Client: The target is a bacterial DUF2249 domain-containing protein: MFIDDVVKRRKEMKELNVVSIVPKERHSLIFRTFDELGKGDSFILINDHDPKPLYYQFLHEKEGLFIWEYLEQGPELWRVKITKS

The starting nanobody, numbered sequentially like the target, is: QVQLQESGGGLVQAGGSLRLSCAGSGRFSGINLMAWFRQAPGKEREFVSSILWSTSKTVYRDSVKGRFTIARDNAANAVYLQMNSLKPEDTAVYYCAAMDRYSMSTYWGQGTQVTVSS

Predicted starting complex, target first:
Amino acid sequence: MFIDDVVKRRKEMKELNVVSIVPKERHSLIFRTFDELGKGDSFILINDHDPKPLYYQFLHEKEGLFIWEYLEQGPELWRVKITKS
Amino acid sequence: QVQLQESGGGLVQAGGSLRLSCAGSGRFSGINLMAWFRQAPGKEREFVSSILWSTSKTVYRDSVKGRFTIARDNAANAVYLQMNSLKPEDTAVYYCAAMDRYSMSTYWGQGTQVTVSS
């Protein structure tokens, strides 16, 4: 149990589904999730529309420190891998 | 919920200047960033510049750095794009965008045409 839990946790990329999160809390949660990443680590953001505004927020606040990769581009679900670089 | 109207586009010779304006109305409480994009015929819409509402920090597309300046109006929900040393490749429809940090929605204006002749 304990060893399996640790291995499973380390192999799984974190997913953050912001559709289910209260809008006022989304920005702080997303940026905290990013700030807690180690260099080279990633999380997947999941939204029901293009989260392009978040990309530009990262560009302003984390310029040179992130990589943005679309994994799924709608029309119903959008998945973006955000990596701390 | 947010409406944007661009103005100030037109025809100008290469090397000339134009100043674009974007006037916003509606509910701006969630808007944390305003931006300019442009779209030339047959091309995808591309980022030009943005300004973060809380700090006035600016970001520019590399090809316009030093030639274009984005600024906001402290007294209104408005942004401007001063475009100097214009080149034919700057020809496009210029769009204002306002971005809501809570909903992650983008609101677009209708666009204003900028045409730079050689």

Consultant: All structures and binding outcomes here are computed predictions, and none comes from an assay.

Client: Assess whether S103D/M104L, in the binder's CDR3, damages binding.

Consultant: It doesn't; predicted binding is stable. Both positions keep their backbone hydrogen bonds to target H49, which need no particular side chain. Leucine still touches target P51 but loses methionine's contact with L54. The starting design remains the incumbent.

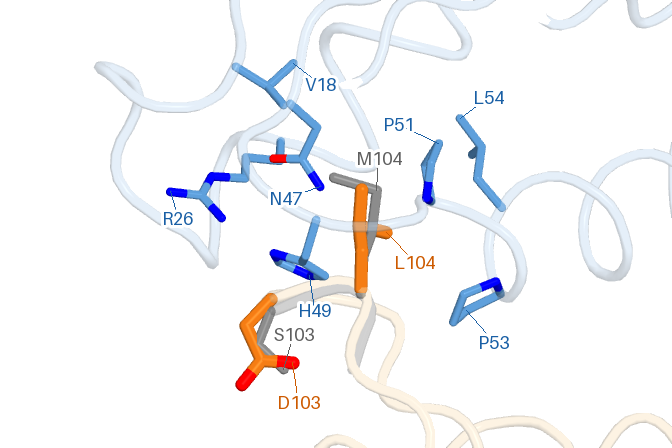
S103D/M104L near target H49, P51 and L54, with old side chains gray, new ones orange and target residues blue. Throughout, dashed lines are the polar contacts of just the one model drawn; the text counts only contacts that most of the models share.

Client: Can L52R/S103T, in CDR2 and CDR3, out-bind the incumbent?

Consultant: No, it is predicted to fall short. Arginine gives up leucine's packing on target H60 for a salt bridge with E61, and binder K57 loses a backbone hydrogen bond to H60. T103 keeps the bond to target H49. The salt bridge may be poor compensation for loosening the hold on H60.

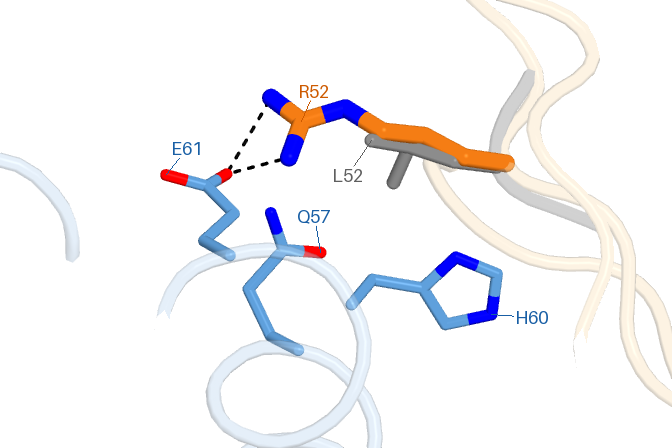
L52R beside target Q57, H60 and E61.

Client: Does K57G, in CDR2, weaken the interaction?

Consultant: No, the modelled interaction tightens, and this becomes the incumbent. Lysine packs on target H60 and hydrogen-bonds to its backbone; glycine retains only the bond from its own backbone. Lost contacts don't explain a gain, though glycine's flexibility may let the loop settle more comfortably.

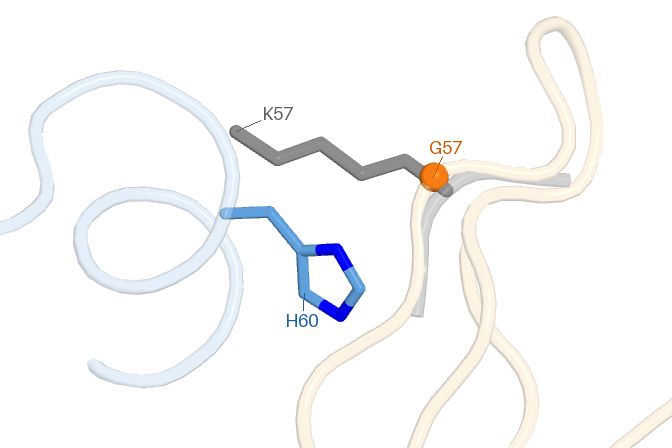
K57G beside target H60.

Client: Does L33Q/Y102T, in CDR1 and CDR3, make the association less stable?

Consultant: Yes, far less stable in the prediction, with no reliable placement of the binder. In the incumbent, L33 rests against target Y56 and H60, and Y102 against P23 and K24. Polar glutamine and small threonine may each cover those surfaces poorly.

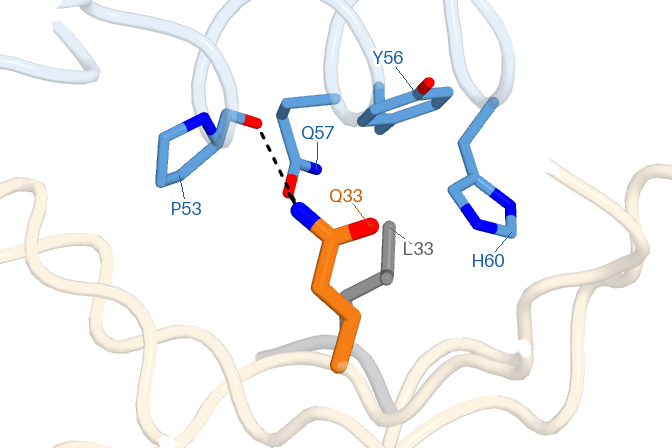
L33Q with target P53, Y56, Q57 and H60.

Client: Would G57E/Y102Q be a gain or a loss?

Consultant: A predicted loss. E57 keeps the backbone bond to target H60. Q102 preserves tyrosine's contacts with target P23 and K24 and adds a backbone bond to R26. The contacts leave the loss unexplained; giving up either glycine or the aromatic ring could matter.

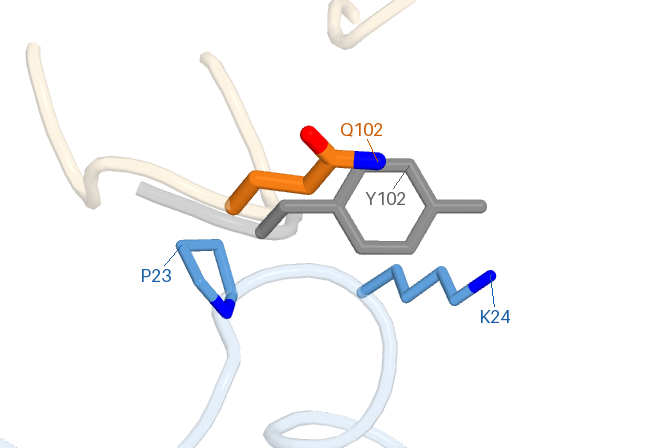
Y102Q beside target P23 and K24.

Client: What would you expect L33M/S105W to do to binding strength?

Consultant: Probably weaken it greatly, as no convincing complex emerges. Flexible methionine replaces the branched leucine against target Y56 and H60. In CDR3, bulky tryptophan replaces a serine that only grazes target H49 and P53. Poorer fit or crowding could be responsible.

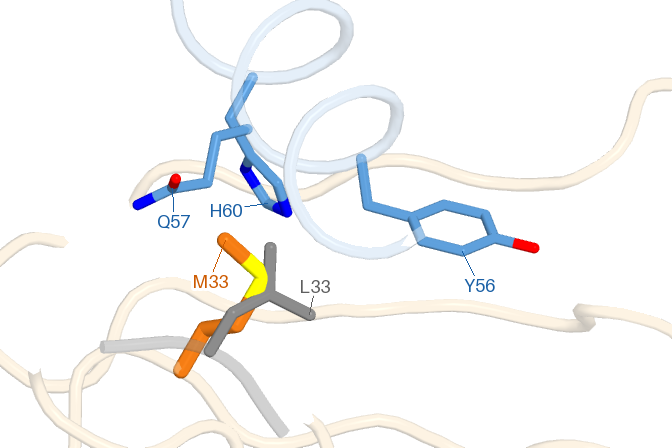
L33M with target Y56, Q57 and H60.

Client: Assess whether S50D, in CDR2, damages binding.

Consultant: It does; predicted binding suffers badly, and the binder's position becomes uncertain. Its S50 hydrogen-bonds to and packs against target H60. This lone substitution suggests that the spot suits a small neutral hydroxyl, whereas a carboxylate is costly to shield from water.

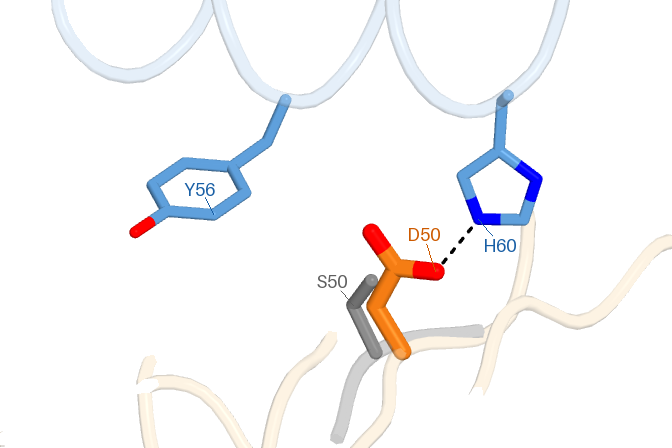
S50D near target Y56 and H60.

Client: Can N32L/S103L, in CDR1 and CDR3, out-bind the incumbent?

Consultant: Yes, the prediction says it can, so both substitutions carry forward. L32 trades a hydrogen bond to target Q57 for packing against it. L103 keeps the backbone bond to target H49 and reaches P23. Binder M99 and M104 gain contacts with target K52 and P53, respectively, while binder S50 loses its packing on H60 and G57 its bond there. Added nonpolar contact plausibly outweighs those losses, though neither leucine can be credited alone.

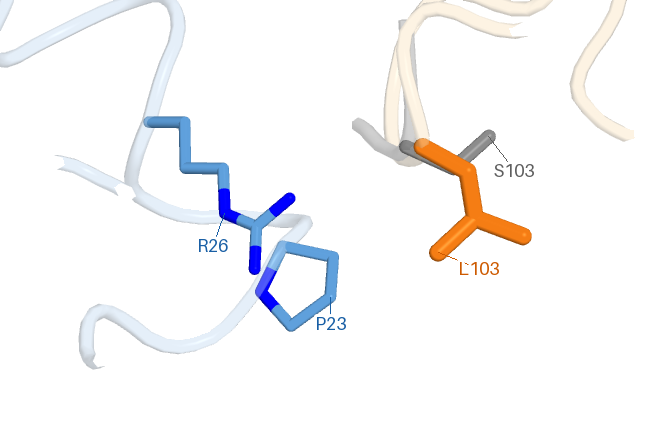
S103L near target P23 and R26.

Client: Does Y102W/T106A, in CDR3, weaken the interaction?

Consultant: Yes, the computed interaction is much weaker. Tryptophan still meets target P23 and K24, while alanine loses threonine's light touch on K52. Binder M99 and M104 lose their new contacts with target K52 and P53, although binder S50 packs on H60 again. Either substitution may shift CDR3.

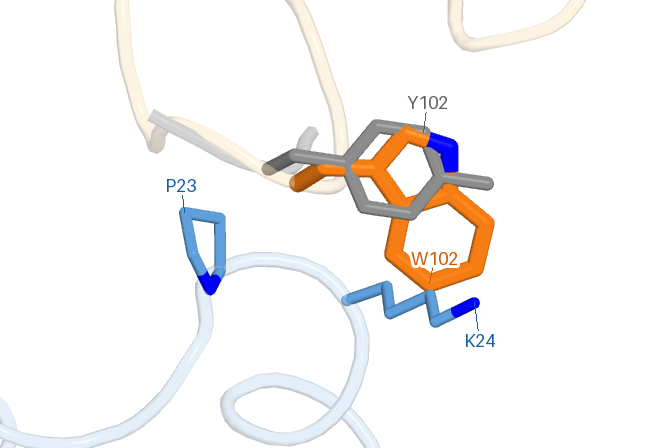
Y102W beside target P23 and K24.

Client: Does S50T/G57N make the association less stable?

Consultant: Yes, the modelled association becomes less stable. Threonine keeps serine's hydrogen bond to target H60 and adds packing on Y56 and H60. Asparagine bonds to H60, which glycine now only brushes. These extra contacts don't explain the decline, but may come with strain in CDR2.

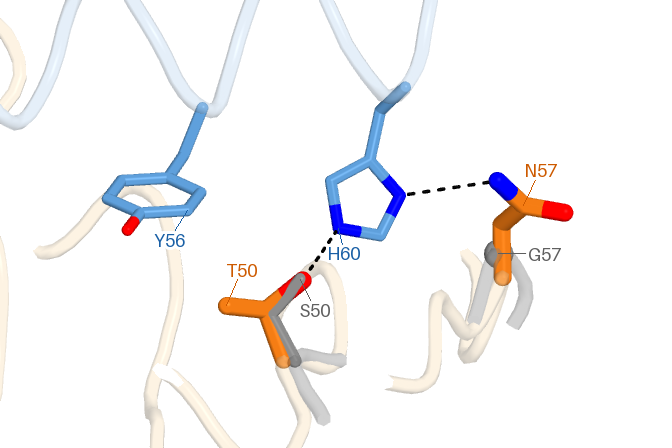
S50T/G57N with target Y56 and H60.

Client: Would L33N be a gain or a loss?

Consultant: A large predicted loss, without a trustworthy binding arrangement. Leucine lies against the ring of target Y56, and asparagine is similar in size but polar. That suggests a need for nonpolar contact, and the earlier methionine design hints that shape may matter too.

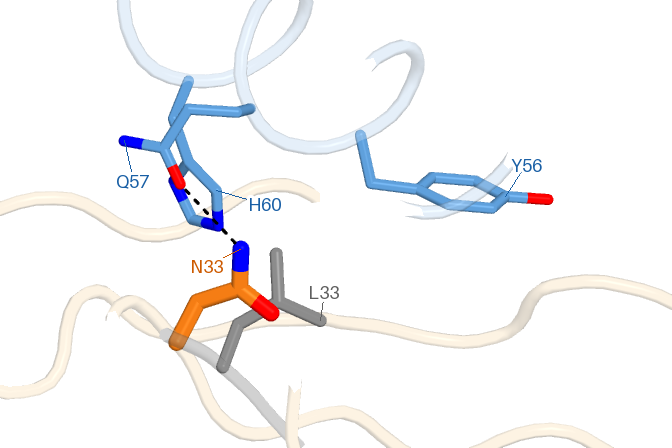
L33N with target Y56, Q57 and H60.

Client: What would you expect from G57S/T106R?

Consultant: Probably weaker binding. S57 gains hydrogen bonds to target H60. R106 forms a salt bridge with target D50 and packs on K52 and P53, which threonine only skims. Binder M99, however, loses target K52. Arginine may displace useful packing, or replacing glycine may be the cost.

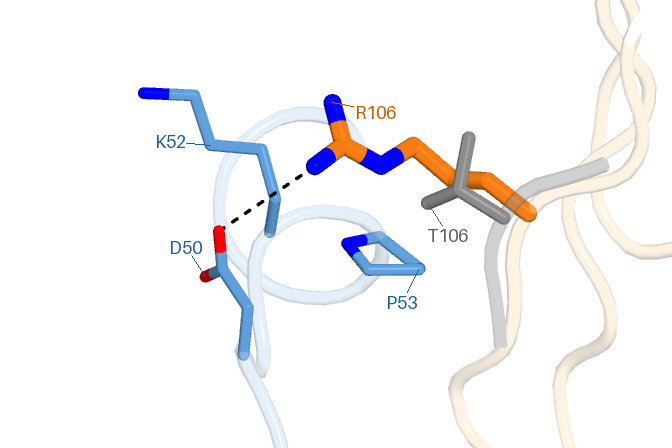
T106R near target D50, K52 and P53.

Client: Assess whether M104L alone damages binding.

Consultant: It doesn't; computed binding holds steady, and the incumbent stays. Leucine retains the backbone bond to target H49 and the packing on P51 and P53. Methionine's additional reach to target L54 therefore seems dispensable.

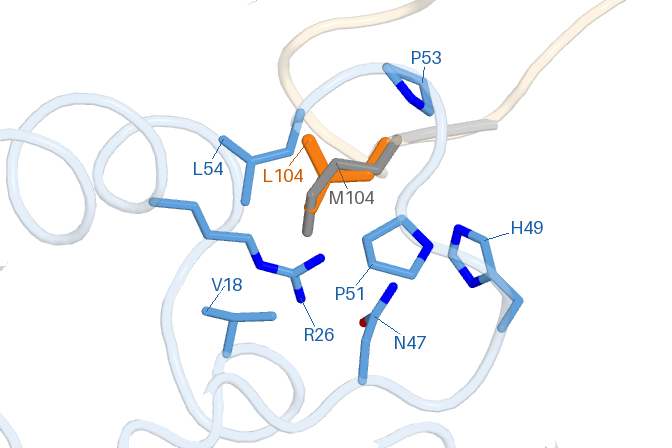
M104L with target H49, P51, P53 and L54.

Client: Can R101K/S105Q, in CDR3, out-bind the incumbent?

Consultant: Yes, it is predicted to, and it becomes the incumbent. Lysine keeps arginine's positive charge and packing on target H27, but loses the backbone bond there. Glutamine, like serine, hardly reaches target H49 and P53. The contacts explain neither the gain nor which substitution supplies it.

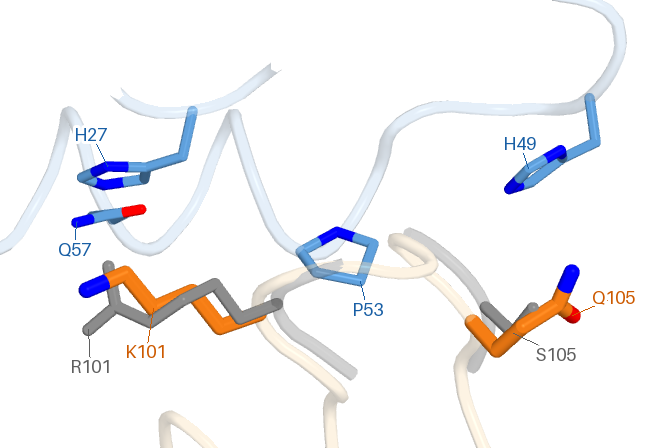
R101K/S105Q with target H27, H49, P53 and Q57.

Client: Does G57K/Q105S weaken the interaction?

Consultant: Yes, the predicted interaction weakens. Both positions regain their starting residues and remain marginal, 57 near target H60 and 105 near H49 and P53. Binder F47 gains contact with target L59. The loss fits the earlier preference for glycine over lysine, though serine may contribute.

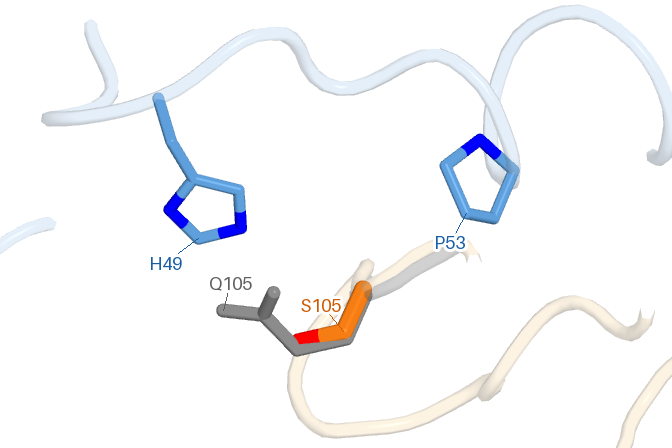
Q105S near target H49 and P53.

Client: Does S50E/D100S make the association less stable?

Consultant: Yes, it is modelled as far less stable, with no dependable docking. Glutamate replaces the serine bonded to target H60, while binder D100, in CDR3, has only a glancing contact with target P53 to lose. As with S50D, an acid seems unwelcome here, although D100S could also disturb its loop.

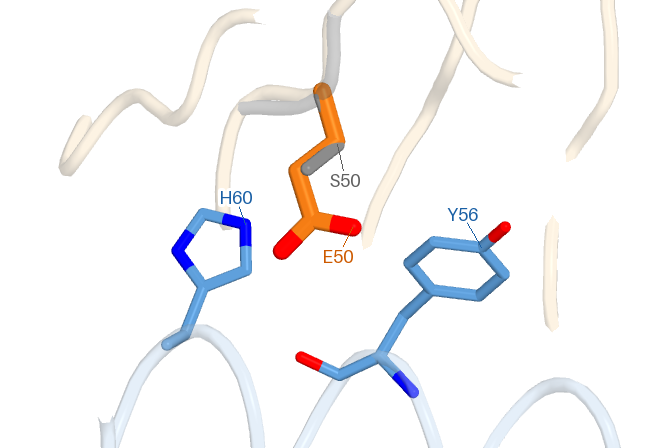
S50E laid onto the incumbent's pose, near target Y56 and H60.

Client: Which design is best overall?

Consultant: The one carrying N32L/K57G/R101K/S103L/S105Q. It is predicted to bind far better than the start, with a confidently modelled interface: QVQLQESGGGLVQAGGSLRLSCAGSGRFSGILLMAWFRQAPGKEREFVSSILWSTSGTVYRDSVKGRFTIARDNAANAVYLQMNSLKPEDTAVYYCAAMDKYLMQTYWGQGTQVTVSS

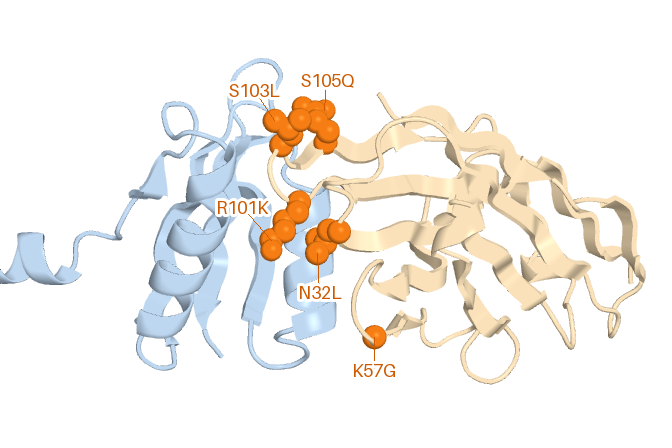
The final complex, with the target pale blue, the binder pale orange and side chains that differ from the start as orange spheres.

Client: What does this target want from a binder?

Consultant: The predictions favor mostly nonpolar coverage of the helix running from target K52 to H60. Binder L33, M99 and the framework's F37 and F47 surround target Y56. Binder L32 covers target Q57, and framework W108 meets target K52. Target H60 takes packing from binder L52 and V59 and a hydrogen bond from the small, neutral S50, with glycine preferred at binder position 57.

In CDR3, they favor backbone bonds from positions 103 and 104 to target H49, with leucine at 103 against P23 and methionine or leucine at 104 against P51 and P53. The best design also places Y102 on target P23 and K24, and K101 on H27.

They argue against acids at binder position 50 and polar residues at 33. Replacing Y102 or G57 also looks risky, though that evidence comes from paired substitutions. Extra salt bridges or hydrogen bonds are no guarantee of better predicted binding, especially when existing packing is lost.